How does a binder grip a surface built largely from alanines, serines and other modest side chains, spread over helices and neighboring loops? That is the problem this site poses to a nanobody. The target is the toxin component of a Fic family toxin-antitoxin system from Streptomycetaceae.

Target sequence: MILRVDRAWLLDIAHQFLPRDPDITDFGSLAAAVARHVDEVMDVPVYGGVNQRAAALMHQLVRVPALEFGNEHFAAVVAASYLSASGVIVTAEPKQAVELAGRIRNGQADVRDVAEAIRSWYR

Starting nanobody: QLQLVESGGGLVQAGGSMRLSCAASGSIFGAVMGWHRQAPGKQRELVAAIIGHLTNYDDSVKGRFTISRDNTKNTVYLQMNSLKVEDTAVYYCARLLISSRPFRLYWGQGTQVTVSS

Co-folded model of the target and the binder:
């Protein structure tokens, strides 16, 4: 059961869930997040697990902002939504998400670190 | 305030069909909605999810079950075809609450589906 998301879904999330409806300032970053998320080498997924796939989206969207503002909130919502739609029962405090996004922004967390941190978002 | 009301469950013969409905008290446009099920002695498991235009299914129900939504009625459906005895469970509608603290799923009360041979 492998959910693959697309750029249309990322646009819907930005429009529906973010306060003040920020403009999209870099559509390329949205495309890159999708490309990273579904990437394969010799037909083997680069990010094979649900956490790794959620982390690949979140990491990209924080490192390369796609929105006028609210990118860290957007990235967290994307990750939580992906996990839930993949069957994970999410229970994450917003401050956990903010702290993780800050580590990504500061270059202190790669995708593996994000995937590991996301384990604390559910039970 | 927030309500999710499931309906449509009941008794059905194997090979039959049934449609579950989940009526929400507010707009479901763009929301992460899903159906989970819990059989006796088993853990609750995802059956199907809908998020925007995308859907996801457990492998055991692919090709037999279809999740859909009607945004004008704020209702999510689960069409279940070619039902098997193994599909017997309580089916729960769920919505991801991303504006709450913490992020969490809100659950309906569930509807029993019983498939007899």
């Amino acid at each position: 059961m492998i959910l693959r998301v697309d750029r249309a879904w990322l646009l819907d999330i930005a429009h529906q869930f973010l306060p003040r409806d920020p403009d999209i300032t870099d559509f390329g970053s949205l495309a890159a997040a999708v490309a990273r998320h579904v990437d394969e080498v010799m037909d083997v997924p680069v990010y094979g697990g649900v956490n790794q796939r959620a982390a690949a989206l979140m990491h990209q969207l924080v490192r390369v902002p796609a929105l006028e503002f609210g990118n860290e909130h957007f990235a967290a919502v994307v990750a939580a939504s992906y996990l839930s739609a993949s069957g994970v029962i999410v229970t994450a405090e917003p401050k956990q998400a903010v702290e993780l996004a800050g580590r990504i922004r500061n270059g202190q967390a790669d995708v593996r670190d994000v995937a590991e941190a996301i384990r604390s978002w559910y039970r | 305030q927030l309500q999710l009301v499931e309906s449509g469950g009941g008794l059905v013969q194997a090979g039959g069909s049934m449609r579950l409905s989940c009526a929400a008290s507010g707009s479901i446009f763009g929301a992460v909605m899903g159906w989970h099920r819990q059989a006796p002695g088993k853990q609750r498991e995802l059956v199907a999810a809908i998020i925007g235009h995308l859907t996801n299914y457990d492998d055991s129900v692919k090709g037999r079950f279809t999740i859909s939504r009607d945004n004008t009625k704020n209702t999510v459906y689960l069409q279940m075809n070619s039902l098997k005895v193994e599909d017997t469970a309580v089916y729960y509608c769920a919505r991801l609450l991303i504006s709450s603290r913490p992020f969490r799923l809100y659950w309906g009360q569930g509807t029993q589906v019983t498939v007899s041979s």

Numbering runs sequentially along each chain, not by an antibody scheme. Every structure here is modeled, and every verdict on binding is a prediction from that model, not a measurement. Each trial makes two swaps in the working design, the best so far, and they carry forward only if the variant ranks higher.

Q: Do Gly30Asn and Tyr57Phe leave the binder's predicted affinity intact?

A: No, it drops. In CDR1, Asn30 rests against target Gln16, which glycine only grazed, while CDR2's Phe57 loses tyrosine's faint contact with target Met1. These small changes do not clearly explain the loss.

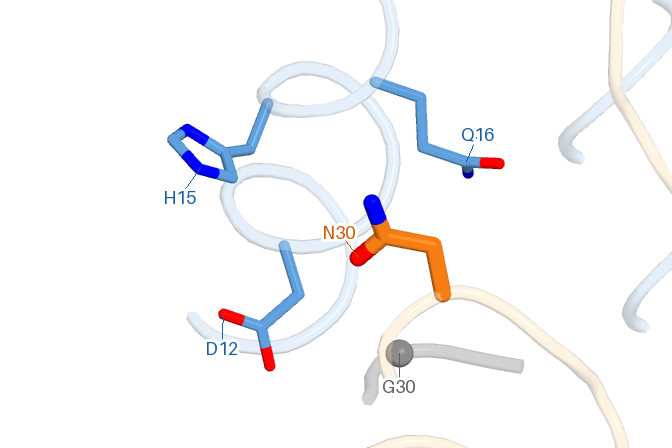
Gly30Asn near target Asp12, His15 and Gln16, with the old residue gray, the new orange and the target blue. In every panel, a dashed line is a polar contact in that particular model; the description keeps to bonds found in a majority of the models.

Q: Is predicted binding gained or reduced with His53Phe and Leu96Ile?

A: Reduced. CDR2's His53 hydrogen-bonds to target Asp6 and lies against Ala8 and Trp9. Phenylalanine cannot make that bond, and the binder sits differently, with Phe53 on target Thr91 and Glu93. CDR3's residue 96 leaves target Ser81 and Ser84 for Phe17.

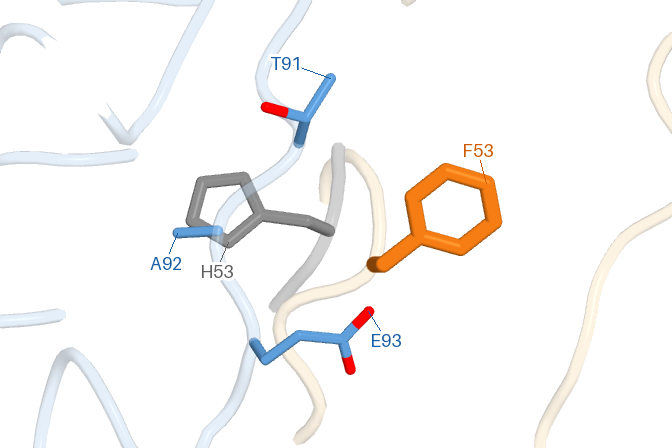
His53Phe near target Thr91 and Glu93, with the old binder laid onto the new pose.

Q: Claim: Ile51Ala with Arg101Trp gives a better predicted binder than the working design. Agree or disagree?

A: Agree, and both swaps carry forward. In CDR3, Trp101 keeps arginine's contact with target Pro94 and adds Ala76 and Ala97, nonpolar partners for its ring. CDR2's smaller Ala51 retains target Trp9 but releases Ser81 and Ala85. Either swap could be responsible.

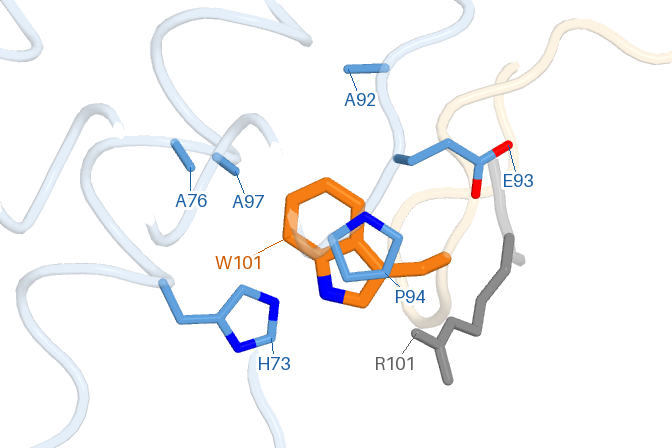
Arg101Trp beside target Ala76, Pro94 and Ala97.

Q: Do Val32Asn and Ala51Tyr leave modeled affinity intact?

A: No, it falls sharply. CDR1's Val32 nestles against target Ser81, Ser84 and Ala85, whereas polar Asn32 finds no stable partner. Tyr51 trades target Trp9 for Ala85, which binder Ala49 no longer touches. Lost packing and crowding may both contribute.

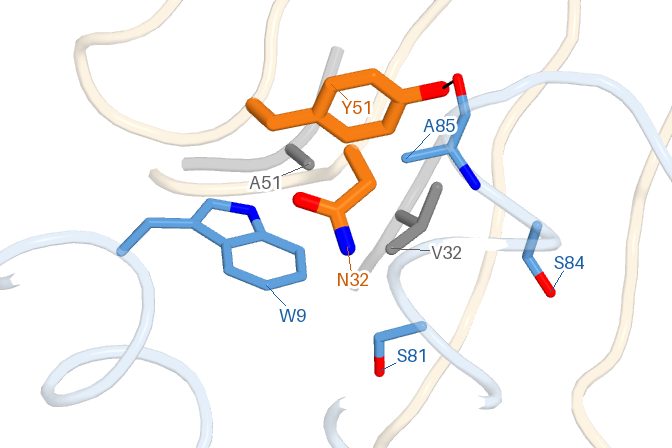
Ala51Tyr and Val32Asn near target Trp9, Ser81, Ser84 and Ala85.

Q: Is computed binding gained or reduced with Val32Ala and Arg104Lys?

A: Reduced. Ala32 scarcely reaches the patch that valine covers, while CDR3's residue 104 only brushes target Val90 in either form. The shortened side chain at 32 is the likelier cause.

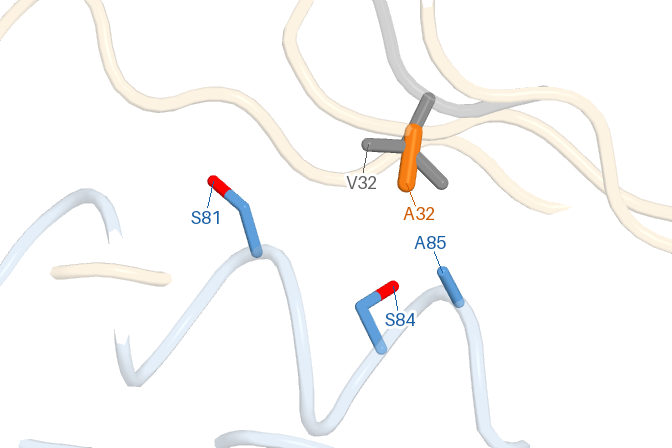
Val32Ala opposite target Ser81, Ser84 and Ala85.

Q: Claim: Phe29Ser with His53Phe improves predicted binding. Agree or disagree?

A: Disagree; it is far worse. CDR1's Ser29 loses phenylalanine's contact with target Gln16. The pose changes again, with residue 53 leaving target Asp6 for the region around Ala80, Pro94 and Trp121. Both Phe53 variants shift, suggesting that histidine helps orient the binder.

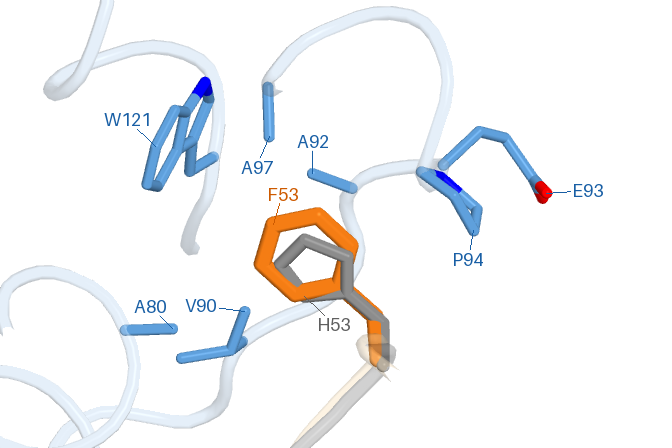
His53Phe near target Ala80, Pro94 and Trp121, with the old binder laid onto the new pose.

Q: Do Gly30Tyr and Val32Ile preserve the expected affinity?

A: No, it drops steeply. Tyr30 leans on target Gln16, while binder Phe29 loses that contact. Ile32 keeps target Ala85 but neither serine, so even one extra carbon may fit poorly here.

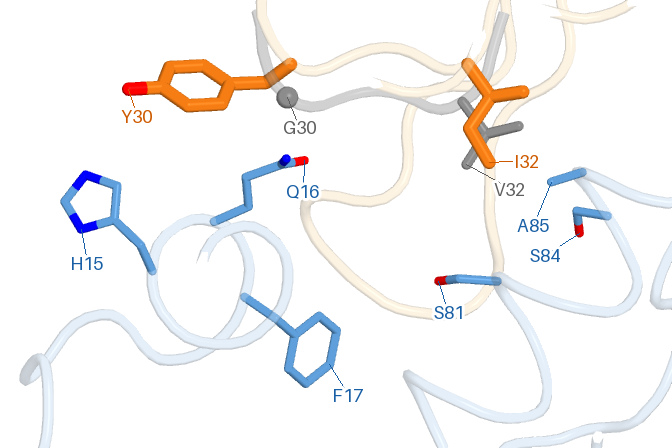
Val32Ile and Gly30Tyr near target Gln16, Ser81, Ser84 and Ala85.

Q: Is predicted binding gained or reduced with Leu54Val and Ile98Phe?

A: Greatly reduced. CDR2's Leu54 covers target Val5 and Trp9, but the shorter valine only skims Arg4 and Val5. CDR3's Phe98 keeps target Phe17 and loses Val77. Both swaps give up hydrophobic contact, a plausible cost.

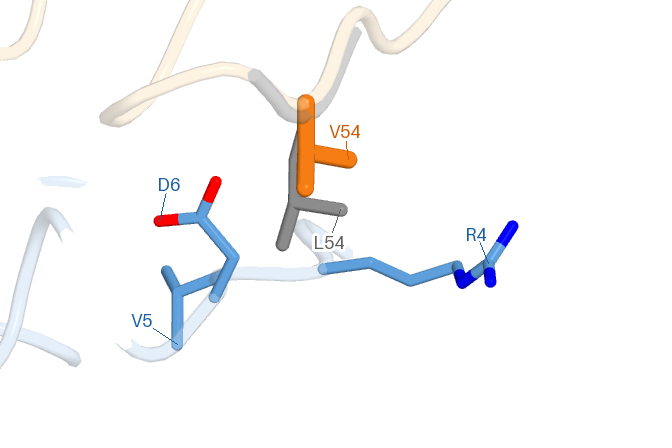
Leu54Val near target Arg4, Val5 and Asp6, with the old binder laid onto the new pose.

Q: Claim: Ile98Tyr with Arg104Gly beats the working design in modeled binding. Agree or disagree?

A: Disagree; it is about equal, so neither swap is kept. Tyr98 gives up steady contact with target Phe17 and Val77, and Gly104 loses a light touch on target Val90. This tolerance hints that Leu54Val mattered more in the previous trial.

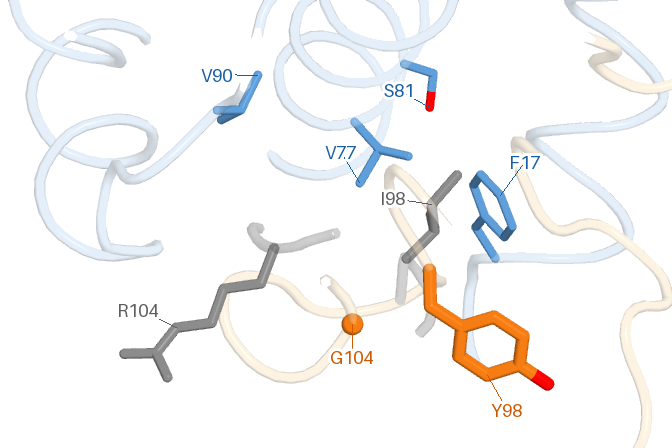
Ile98Tyr and Arg104Gly near target Phe17, Val77 and Val90.

Q: Do Phe29Ile and Trp101Lys leave predicted affinity unchanged?

A: No, it increases, and both join the working design. Ile29 only grazes target Gln16, and Lys101 keeps target Pro94 while losing Ala76 and Ala97. Binder Pro102 picks up target Glu93, but the contacts do not readily explain the gain.

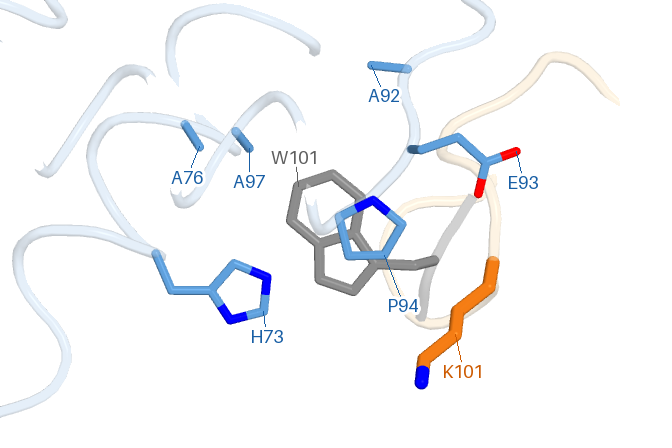
Trp101Lys beside target Ala76, Glu93, Pro94 and Ala97.

Q: Is computed binding gained or reduced with Asn56Arg and Leu96Trp?

A: Severely reduced. CDR2's Asn56 touches target Leu3 and hydrogen-bonds to the backbone of Ala85, while binder Leu96 lies on target Ser81 and Ser84. The replacements may be too bulky, but the variant cannot be placed reliably, so its contacts are unknown.

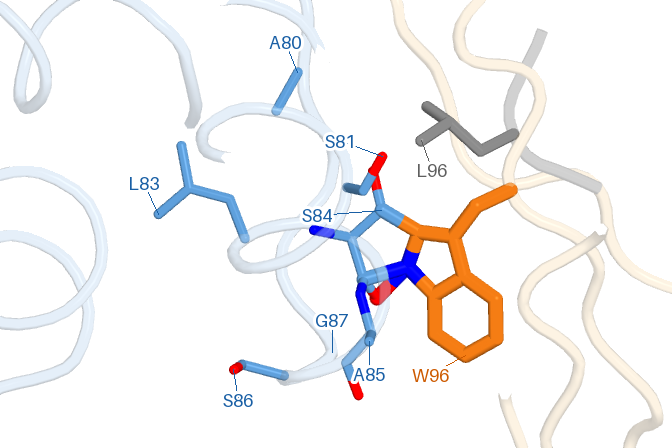
Leu96Trp near target Ser81, Ser84 and Ala85.

Q: Claim: Val32Phe with Thr55Met makes a better predicted binder. Agree or disagree?

A: Disagree; it is much worse. Phe32 reaches target Trp9, Ile13 and Phe17 but abandons Ser84 and Ala85, and binder Ala49 and Phe103 lose some packing. CDR2's residue 55 still hardly meets target Leu3. The large ring probably disturbs the surrounding fit.

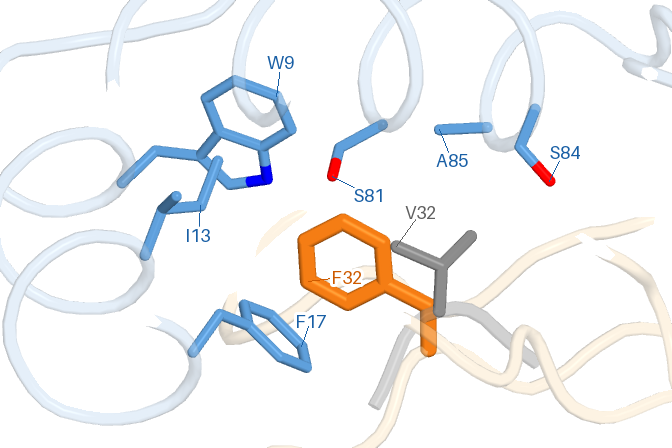
Val32Phe among target Trp9, Ile13, Phe17 and Ser81.

Q: Do Lys101Tyr and Phe103Val leave modeled affinity intact?

A: No, it falls a long way, and the pose becomes uncertain. In the working design, Lys101 meets target Pro94, while CDR3's Phe103 sits on target Ala76, Ala80 and Ala92, sharing a backbone hydrogen bond with the last. Valine may be too small for this space.

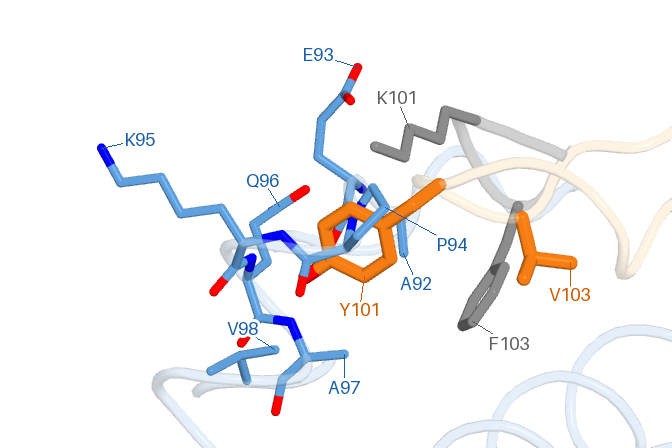
Phe103Val and Lys101Tyr near target Ala92, Pro94 and Ala97, with the variant laid onto the earlier pose.

Q: Is predicted binding gained or reduced with Ala49Glu and Phe103Met?

A: Sharply reduced, again without a trustworthy pose. CDR2's Ala49 faces target Ala85, an unpromising neighbor for a larger, charged glutamate, and methionine replaces a rigid ring with a flexible chain. Either could account for the loss.

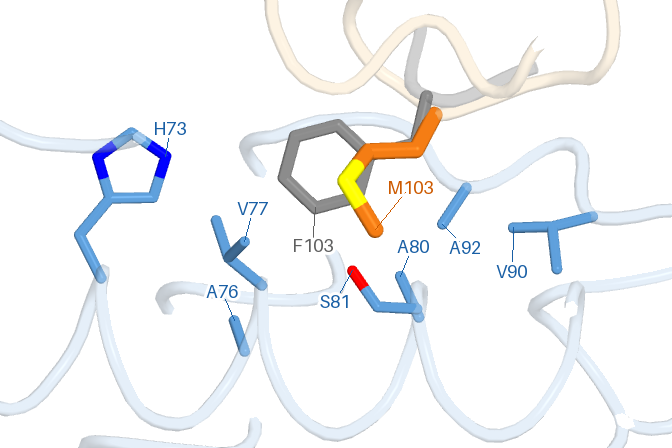
Phe103Met near target Ala76, Ala80 and Ala92, with the variant laid onto the earlier pose.

Q: Claim: Pro102Ser with Phe103Trp improves computed binding. Agree or disagree?

A: Agree, and both are kept. Trp103 retains phenylalanine's contacts and backbone bond, and adds target Val77, Pro94, Ala97 and Trp121. Ser102 gives up proline's contact with target Glu93. Fuller occupation of a hydrophobic pocket is a likely explanation, though the swaps are not tested separately.

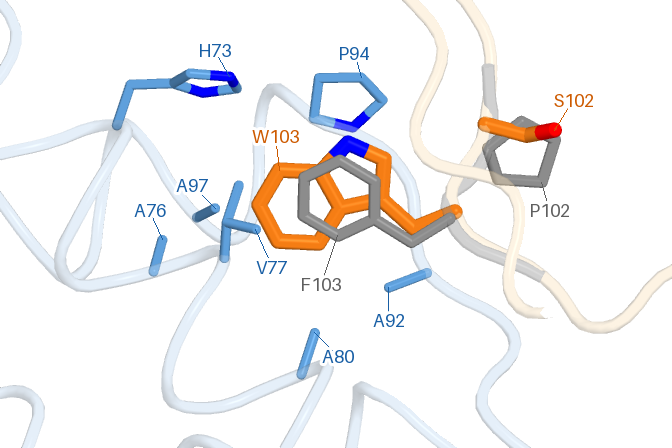
Phe103Trp and Pro102Ser among target Val77, Ala80, Ala92 and Pro94.

Q: Do Ser100Phe and Leu105Tyr leave predicted affinity intact?

A: No, it drops. In CDR3, Phe100 reaches target Pro19 and His73, where serine only brushed Pro94. Tyr105 keeps target Ile89 and adds Val90, plus hydrogen bonds to Ser84 and the Val88 backbone. However, binder Ala51 loses target Trp9, and binder Leu96 loses target Ser81 and Val90, which may outweigh those additions.

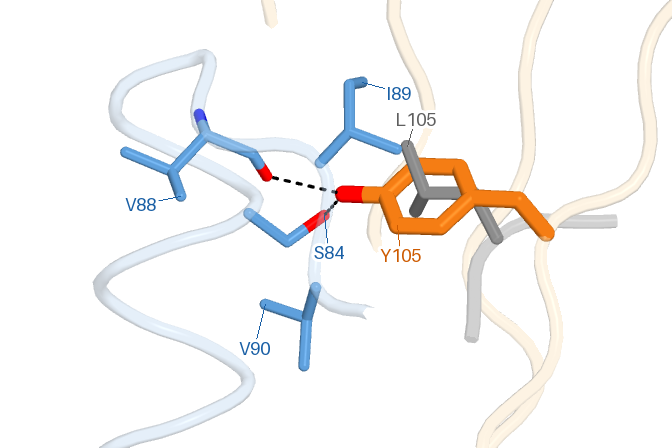
Leu105Tyr beside target Ser84, Val88, Ile89 and Val90.

The best design overall carries Phe29Ile, Ile51Ala, Arg101Lys, Pro102Ser and Phe103Trp. It is predicted to bind far better than the start, with a confidently modeled interface.

Final sequence: QLQLVESGGGLVQAGGSMRLSCAASGSIIGAVMGWHRQAPGKQRELVAAIAGHLTNYDDSVKGRFTISRDNTKNTVYLQMNSLKVEDTAVYYCARLLISSKSWRLYWGQGTQVTVSS

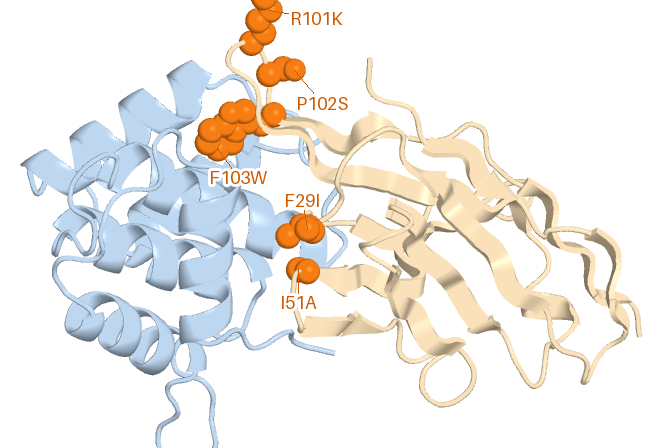
The final complex, with the target pale blue, the binder pale orange and side chains that differ from the start as orange spheres.

So what does this target want? With the caution that swaps come in pairs, the predictions favor a large aromatic at binder position 103, preferably tryptophan, lying among target Ala76, Ala80, Pro94 and Trp121 with its backbone bonded to Ala92. Against target Ser81, Ser84 and Ala85, they favor the close nonpolar fit of binder Val32, Ala49 and Leu96. Smaller, larger and polar replacements at 32 all accompany losses.

In CDR2, they favor His53 bonding to target Asp6, Asn56 bonding to the target backbone, and Ala51 and Leu54 covering target Trp9. Binder positions 29, 98, 101 and 104 accept some variation. The predictions argue against enlarging binder Gly30, shrinking residue 103, putting bulk or charge around target Ala85, and adding contacts at the expense of the existing fit.